User: On the acyl carrier protein of Azohydromonas lata, a mostly helical site sets greasy side chains beside acidic ones. How can a nanobody cover such a surface when burying charge is costly?

Target: MSSAGMQSCGHNEDGVEAGVEEIFREVLMAPALTLEPQMVTGDHERWDSMANVEILLACEARWGIEFRFAEIDAIRSVGDLVRAIRMARSRR

Starting nanobody: QVQLQESGGGSVQPGGSLTLSCAASGYTENIVVMGWFRQAPGKENEGVAAIVPLFGVTTYADSVKGRFTISRDNAKDTVYLRMNSLKPEDTAIYYCASKETLNLFGDDYDYWGQGTQVTVSS

The predicted pose of the binder on its target:
Amino acid sequence: MSSAGMQSCGHNEDGVEAGVEEIFREVLMAPALTLEPQMVTGDHERWDSMANVEILLACEARWGIEFRFAEIDAIRSVGDLVRAIRMARSRR
Amino acid sequence: QVQLQESGGGSVQPGGSLTLSCAASGYTENIVVMGWFRQAPGKENEGVAAIVPLFGVTTYADSVKGRFTISRDNAKDTVYLRMNSLKPEDTAIYYCASKETLNLFGDDYDYWGQGTQVTVSS
Repeated sequence: MSSAGMQSCGHNEDGVEAGVEEIFREVLMAPALTLEPQMVTGDHERWDSMANVEILLACEARWGIEFRFAEIDAIRSVGDLVRAIRMARSRR
Repeated sequence: QVQLQESGGGSVQPGGSLTLSCAASGYTENIVVMGWFRQAPGKENEGVAAIVPLFGVTTYADSVKGRFTISRDNAKDTVYLRMNSLKPEDTAIYYCASKETLNLFGDDYDYWGQGTQVTVSS
């Protein structure tokens, strides 16, 4: 979650947060969506189980990563997804 | 390594039903997708059905929609293919497969069973 004091760097320099937001906007057909780290499945009407699969697939394609079952199982929120992407990138 | 063992194949008349089982063993904690494929004589493998057990998401080939159902036991290591309204063109060797990535649309499965024969004839 960004704060008012982060004007020089609004997100992590690796581009993951911005990329995830782009993926959510596309998959949920919500071009004006602004993601917050605490958001969970169901907070948007199109965000169901199939959307979760599409989002994860898009993340894998975007960053050239492969999520493991335990990582997928641990994702409860947008923040968890961002963390999982960073973990998977550091393995590969 | 994951090992997959199919069972439940056999011969039935057109319109009949069969249920196939696929039991996974070994390092099954990494399985993300399980699927069924089939190969009829002289044809290439074709995907029949797949499931992402964690999300309960399923997909089917158009040729089997409404007739076949993929499901899993509450135990995450076994999947089933319930086949209803069987036709002669469903005759094939059916293979269970699993993969450790989420790509539902690819044929790049990591592990394959040895297959079970399904024959539909009068």

Advisor: We can compare each candidate with its parent, the best design so far. All structures and binding outcomes here are computed predictions, with no measurement behind them. Mutations are always in the nanobody, whose residues are numbered sequentially.

User: What does F55Y+F105Y do?

Advisor: These CDR2 and CDR3 residues have no assignable contacts, since the start lacks a reliable pose. The candidate comes out far ahead in the prediction and becomes the parent. Y55 rests against target V53, L56 and I72 and hydrogen-bonds to the I72 backbone, while Y105 grazes target M50 and L57. The hydroxyls may help orient the rings, but neither mutation is tested alone.

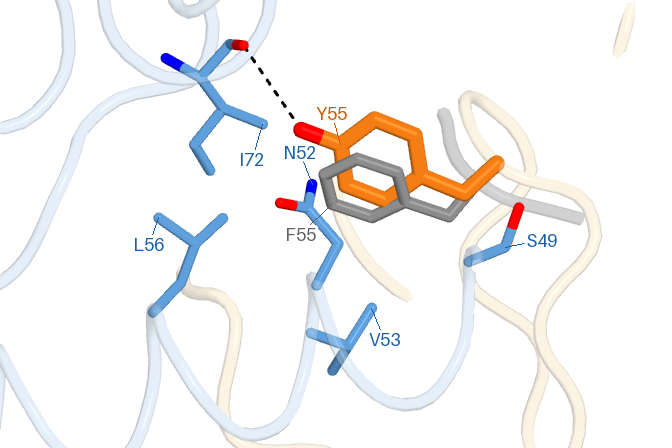
F55Y near target V53, L56 and I72, with the old side chain gray, the new one orange and target residues blue. Only one of the repeated predictions is pictured each time, with dashes for its possible hydrogen bonds; the discussion ignores those that don't recur across predictions.

User: And E29S+N30R+L102P?

Advisor: E29 and N30 in CDR1 brush target F69; L102 in CDR3 nestles among target V53, L56, L57 and I72. Computed binding goes down sharply, and no reliable pose remains. Losing leucine's nonpolar bulk is a plausible cause, though the other mutations may contribute.

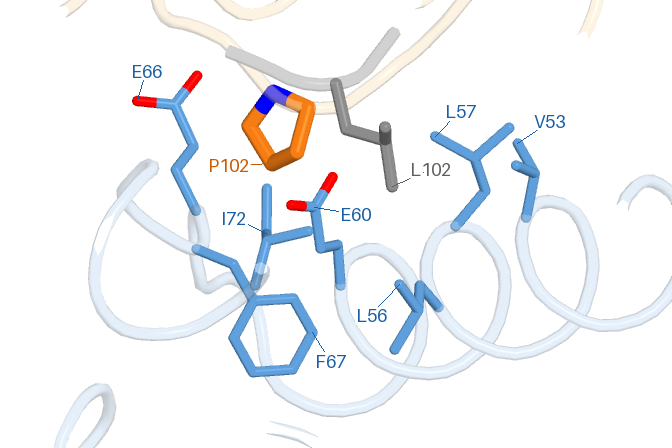
L102P overlaid on the parent's pose, near target V53, L56, L57 and I72.

User: What about N30K+T101I?

Advisor: N30 skims target F69, and T101 in CDR3 skims target E66 and F67. The pair underperforms badly in silico, with no dependable placement. Such faint contacts do not explain the loss.

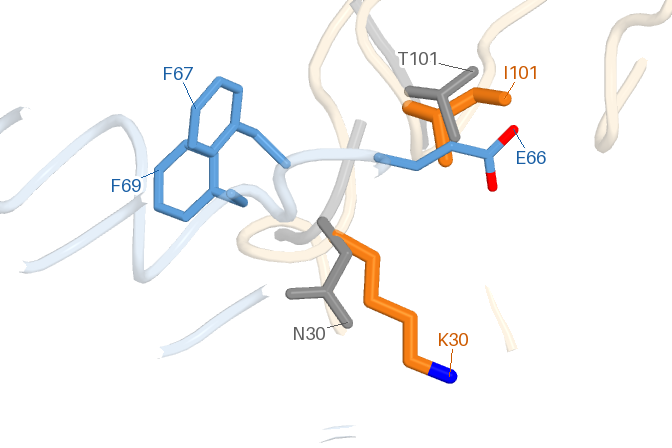
T101I and N30K with target E66, F67 and F69.

User: How does E100W fare?

Advisor: E100 in CDR3 only just reaches target F67. The candidate falls far behind in the prediction and has no settled pose. Tryptophan's bulk, or the lost charge, may disturb the loop.

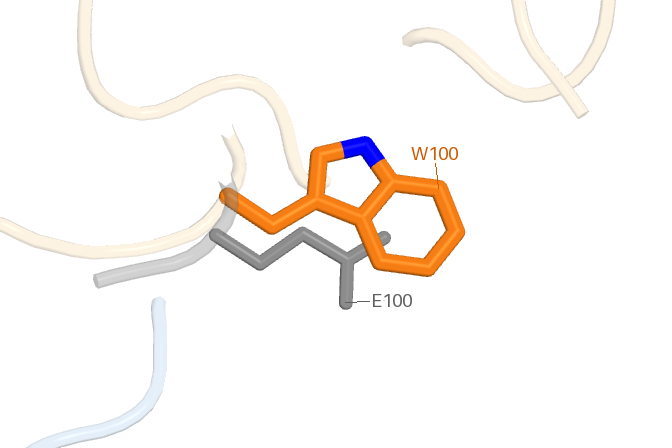
E100W, with no target residue close enough to draw.

User: And L104P?

Advisor: L104 in CDR3 grazes target V53. Computed binding goes up, making this the parent. P104 brushes target L57, and the neighboring binder residue N103 now presses against that leucine. Proline may stiffen the loop in a useful shape.

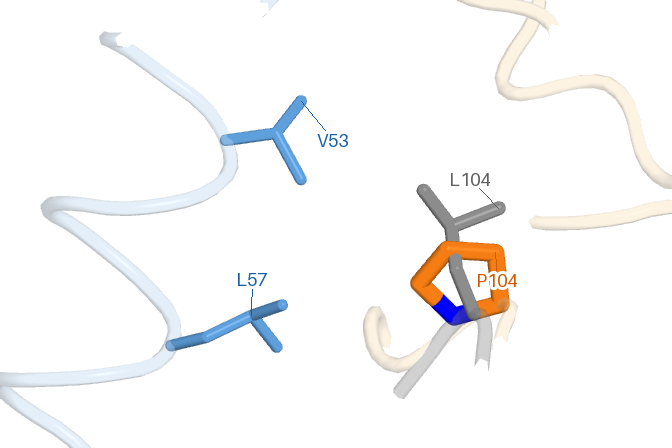
L104P beside target V53 and L57.

User: What happens with T101S?

Advisor: T101 now lies against target E66. The candidate underperforms heavily in silico and loses its defined pose. Serine keeps the hydroxyl, so threonine's methyl group probably matters for packing or loop shape.

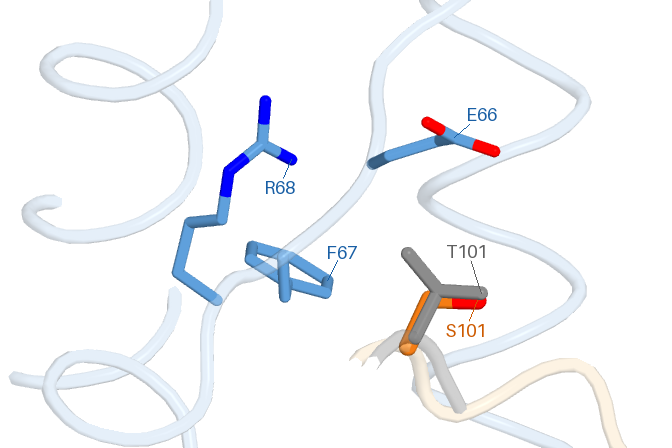
T101S overlaid on the parent's pose, near target E66, F67 and R68.

User: And V32I+V57S?

Advisor: V32 in CDR1 meets target F69 and I72; V57 in CDR2 covers target S49, M50 and V53. This comes out far behind in the prediction. The pose shifts, and neither new residue holds a steady contact. Binder V52 gains target V53, but binder L102 loses target I72. The larger isoleucine may fit poorly, although its effect is not isolated.

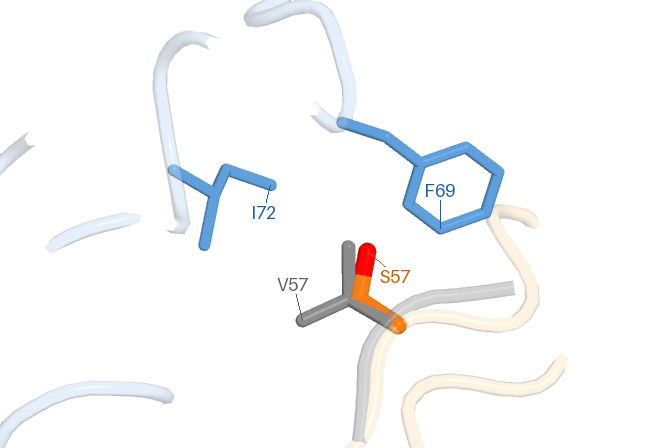
V57S with the parent overlaid on the new pose, showing target F69 and I72.

User: What of Y55W+V57W+P104V?

Advisor: Y55 rests on target V53, L56 and I72, with a backbone hydrogen bond to target S49. V57 covers target S49, M50 and V53, and P104 brushes target L57. Computed binding drops steeply. W57 hydrogen-bonds to target E54 and CDR3 gains hydrogen bonds to target E66 and F67, yet binder L54 loses its packing against target F69, I72 and D73. The bigger rings may pry that patch apart.

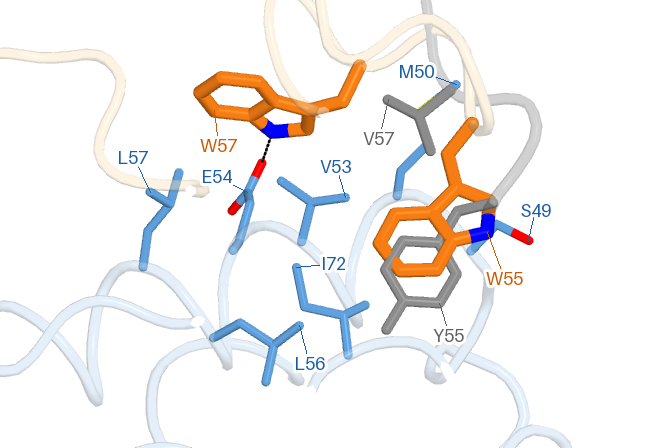
Y55W and V57W near target M50, V53, E54, L56 and I72.

User: And E29D+L54S?

Advisor: E29 grazes target F69, while L54 in CDR2 sits against target F69, I72 and D73. The candidate underperforms in silico. D29 still grazes its partner, but S54 scarcely reaches the patch. Reduced nonpolar contact likely outweighs a regained hydrogen bond from binder Y55 to the target I72 backbone.

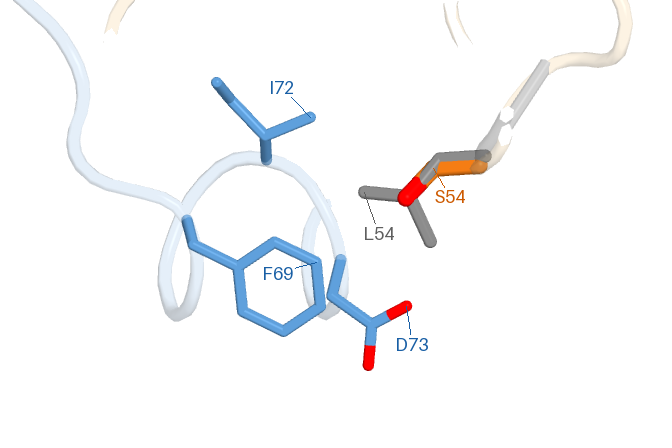
L54S with target F69, I72 and D73.

User: How about Y55D+V57Y?

Advisor: Between them, Y55 and V57 cover target S49, M50, V53, L56 and I72. The prediction puts this far behind, without a trustworthy pose. Aspartate would bring charge onto a greasy surface, and tyrosine may crowd position 57.

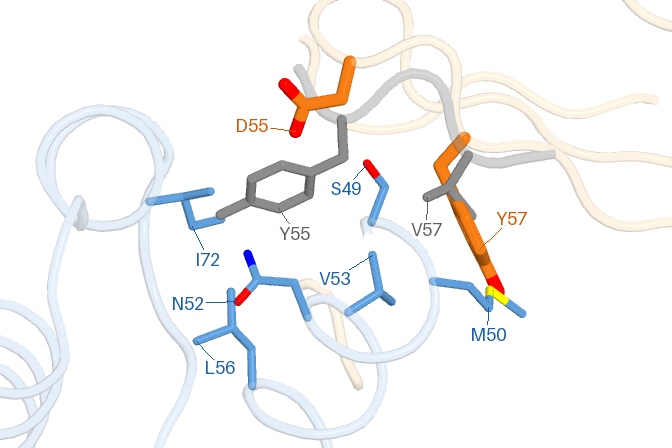
Y55D and V57Y overlaid on the parent's pose, near target M50, V53, L56 and I72.

User: And V33T+Y105R?

Advisor: V33 in CDR1 has no consistent target contact; Y105 leans on target L57. Computed binding goes down. R105 forms a salt bridge with target E54, while binder L102 trades target I72 for V53. The charge pair may not repay the lost ring packing, or T33 may act indirectly.

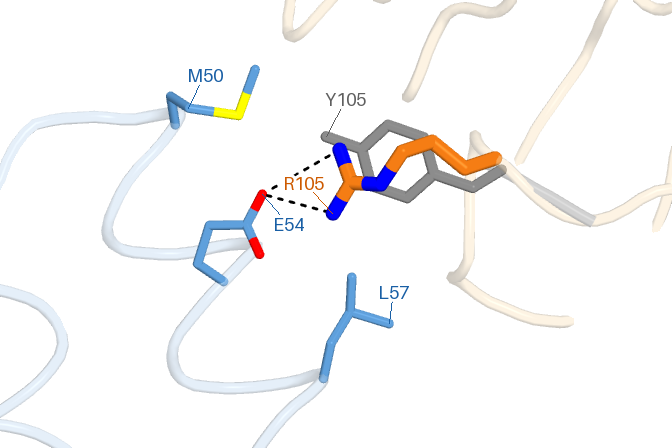
Y105R near target M50, E54 and L57.

User: What does Y55W+E100I do?

Advisor: Y55 contacts target S49, V53, L56 and I72; E100 skims target F67, R68 and F69. The pair underperforms severely in silico, leaving the pose uncertain. Each position has appeared in an earlier loss, so either mutation could be responsible.

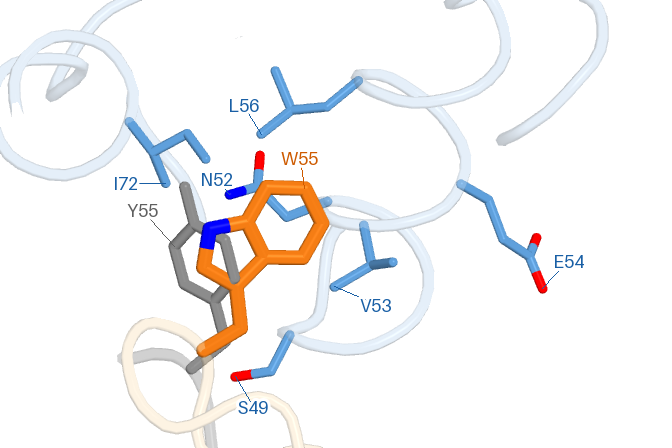
Y55W overlaid on the parent's pose, near target S49, V53, L56 and I72.

User: And T59I+E100W+T101R?

Advisor: T59 in CDR2 grazes target M50, E100 skims target F67 through F69, and T101 meets target E66. This lands far behind in the prediction, with no reliable pose. E100W alone does likewise in an earlier parent and may suffice here.

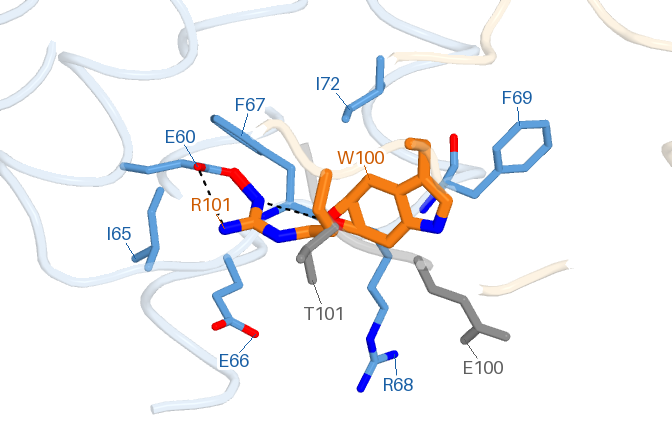
T101R and E100W near target E60, E66, F67 and F69.

User: What about P53T+V57S+G106S?

Advisor: P53 in CDR2 and G106 in CDR3 lack steady target contacts; V57 covers target S49, M50 and V53. The candidate outperforms the parent in silico and replaces it. S57 hydrogen-bonds to the target S49 backbone and rests on target M50, T53 grazes target F69, and S106 makes no lasting contact. Binder V52 and P104 now press on target V53, and binder Y55 on target N52. Removing proline may let CDR2 settle closer. V57S also appears in a losing candidate, so its value probably depends on accompanying changes.

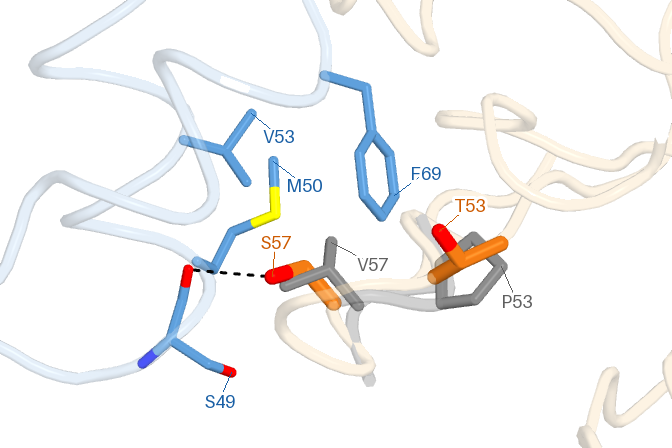
V57S and P53T with target S49, M50, V53 and F69.

User: And L54F?

Advisor: L54 sits against target F69, I72 and D73. Computed binding falls greatly. F54 keeps those partners and binder Y55 adds packing against target S49, so the contacts do not explain it. A rigid ring may fit less well than leucine.

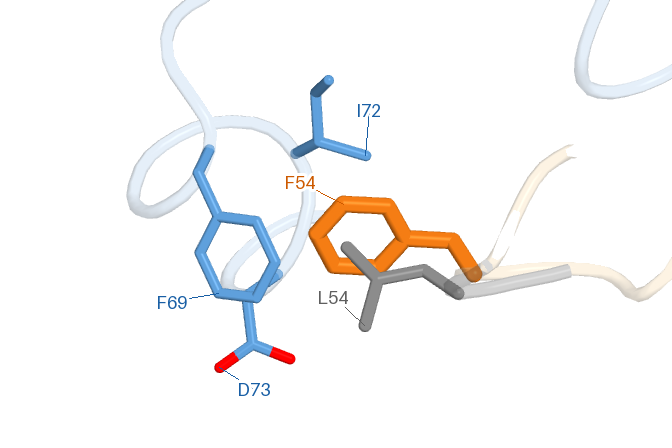
L54F beside target F69, I72 and D73.

User: How does N103S fare?

Advisor: N103 in CDR3 presses against target L57. Serine comes out far behind in the prediction. It keeps that contact, leaving the cause unclear; asparagine may support the loop's shape.

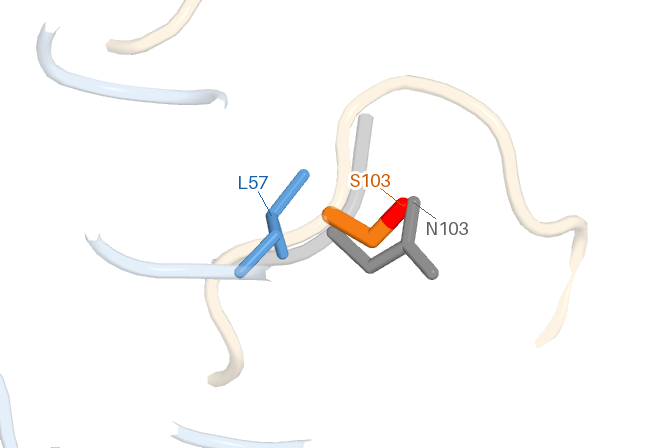
N103S beside target L57.

User: And S57G+T59I?

Advisor: S57 hydrogen-bonds to the target S49 backbone, and both residues rest on target M50. The pair underperforms by a wide margin in silico. I59 keeps its contact, but G57 loses the hydrogen bond and binder L102 loses target I72. Glycine may loosen the fit.

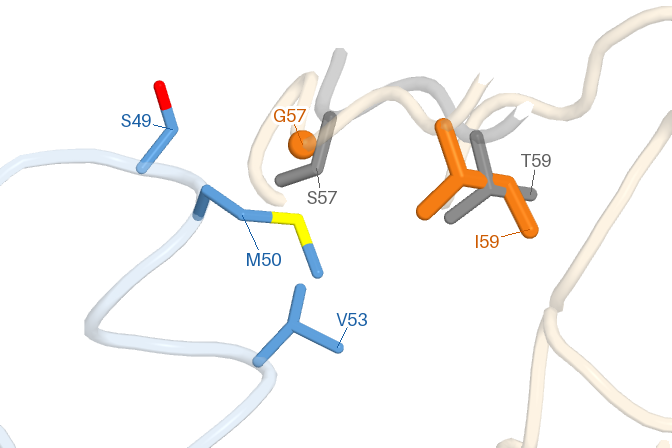
S57G and T59I near target S49, M50 and V53.

User: What happens with I31E+T101A+Y105F?

Advisor: I31 in CDR1 brushes target F69, and T101 meets target E66. Y105 lies on target M50 and L57 and hydrogen-bonds to target E54. Computed binding goes far down, and the pose is unresolved. Phenylalanine cannot make that hydrogen bond and alanine removes threonine's branch, but the added charge could also contribute.

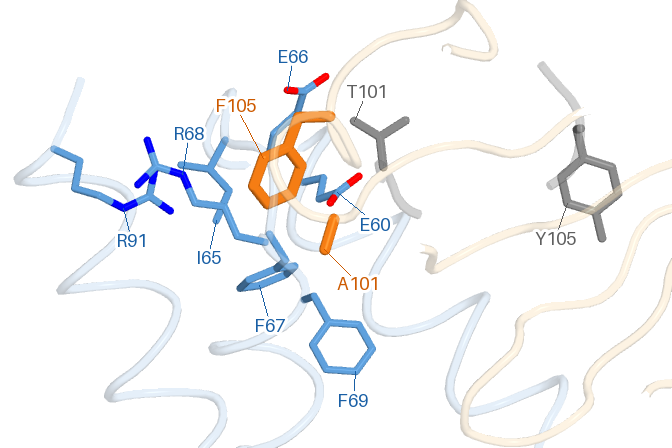
Y105F and T101A overlaid on the parent's pose, with target E60, E66, F67 and F69.

User: Which design is best overall, and what does this target want?

Advisor: The best carries P53T+F55Y+V57S+L104P+F105Y+G106S. It comes out far ahead of the start in the prediction, with a confidently modelled interface.

Final nanobody: QVQLQESGGGSVQPGGSLTLSCAASGYTENIVVMGWFRQAPGKENEGVAAIVTLYGSTTYADSVKGRFTISRDNAKDTVYLRMNSLKPEDTAIYYCASKETLNPYSDDYDYWGQGTQVTVSS

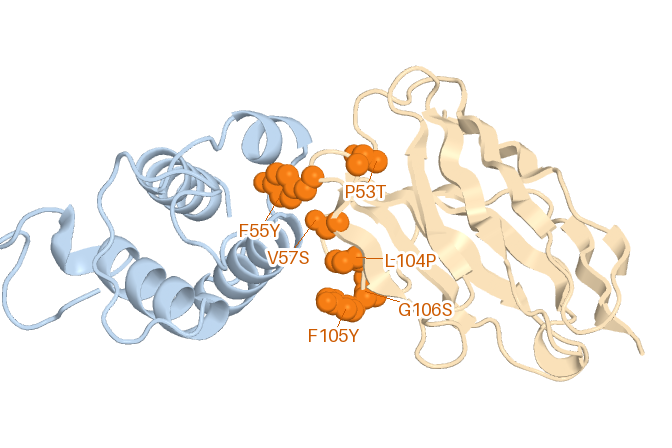
The final complex, with the target pale blue, the binder pale orange and side chains that differ from the start as orange spheres.

The predictions favor closely fitted nonpolar contacts. Binder V32 and L54 cover target F69 and I72, while binder V52, Y55, L102 and P104 share the patch formed by target V53, L56, L57 and I72. Fit appears to matter more than bulk, since candidates with either serine or phenylalanine at binder position 54 fall behind.

Around this core, they favor neutral polar side chains: S57 hydrogen-bonding to the target S49 backbone, Y105 to target E54, and T59, T101 and N103 resting against target M50, E66 and L57 respectively.

They disfavor E100W, T101S and N103S individually. With less certainty, because the mutations come in groups, they also disfavor tryptophan or aspartate at binder position 55, aromatics or glycine at 57, proline at 102, and giving up tyrosine at 105 for a salt bridge.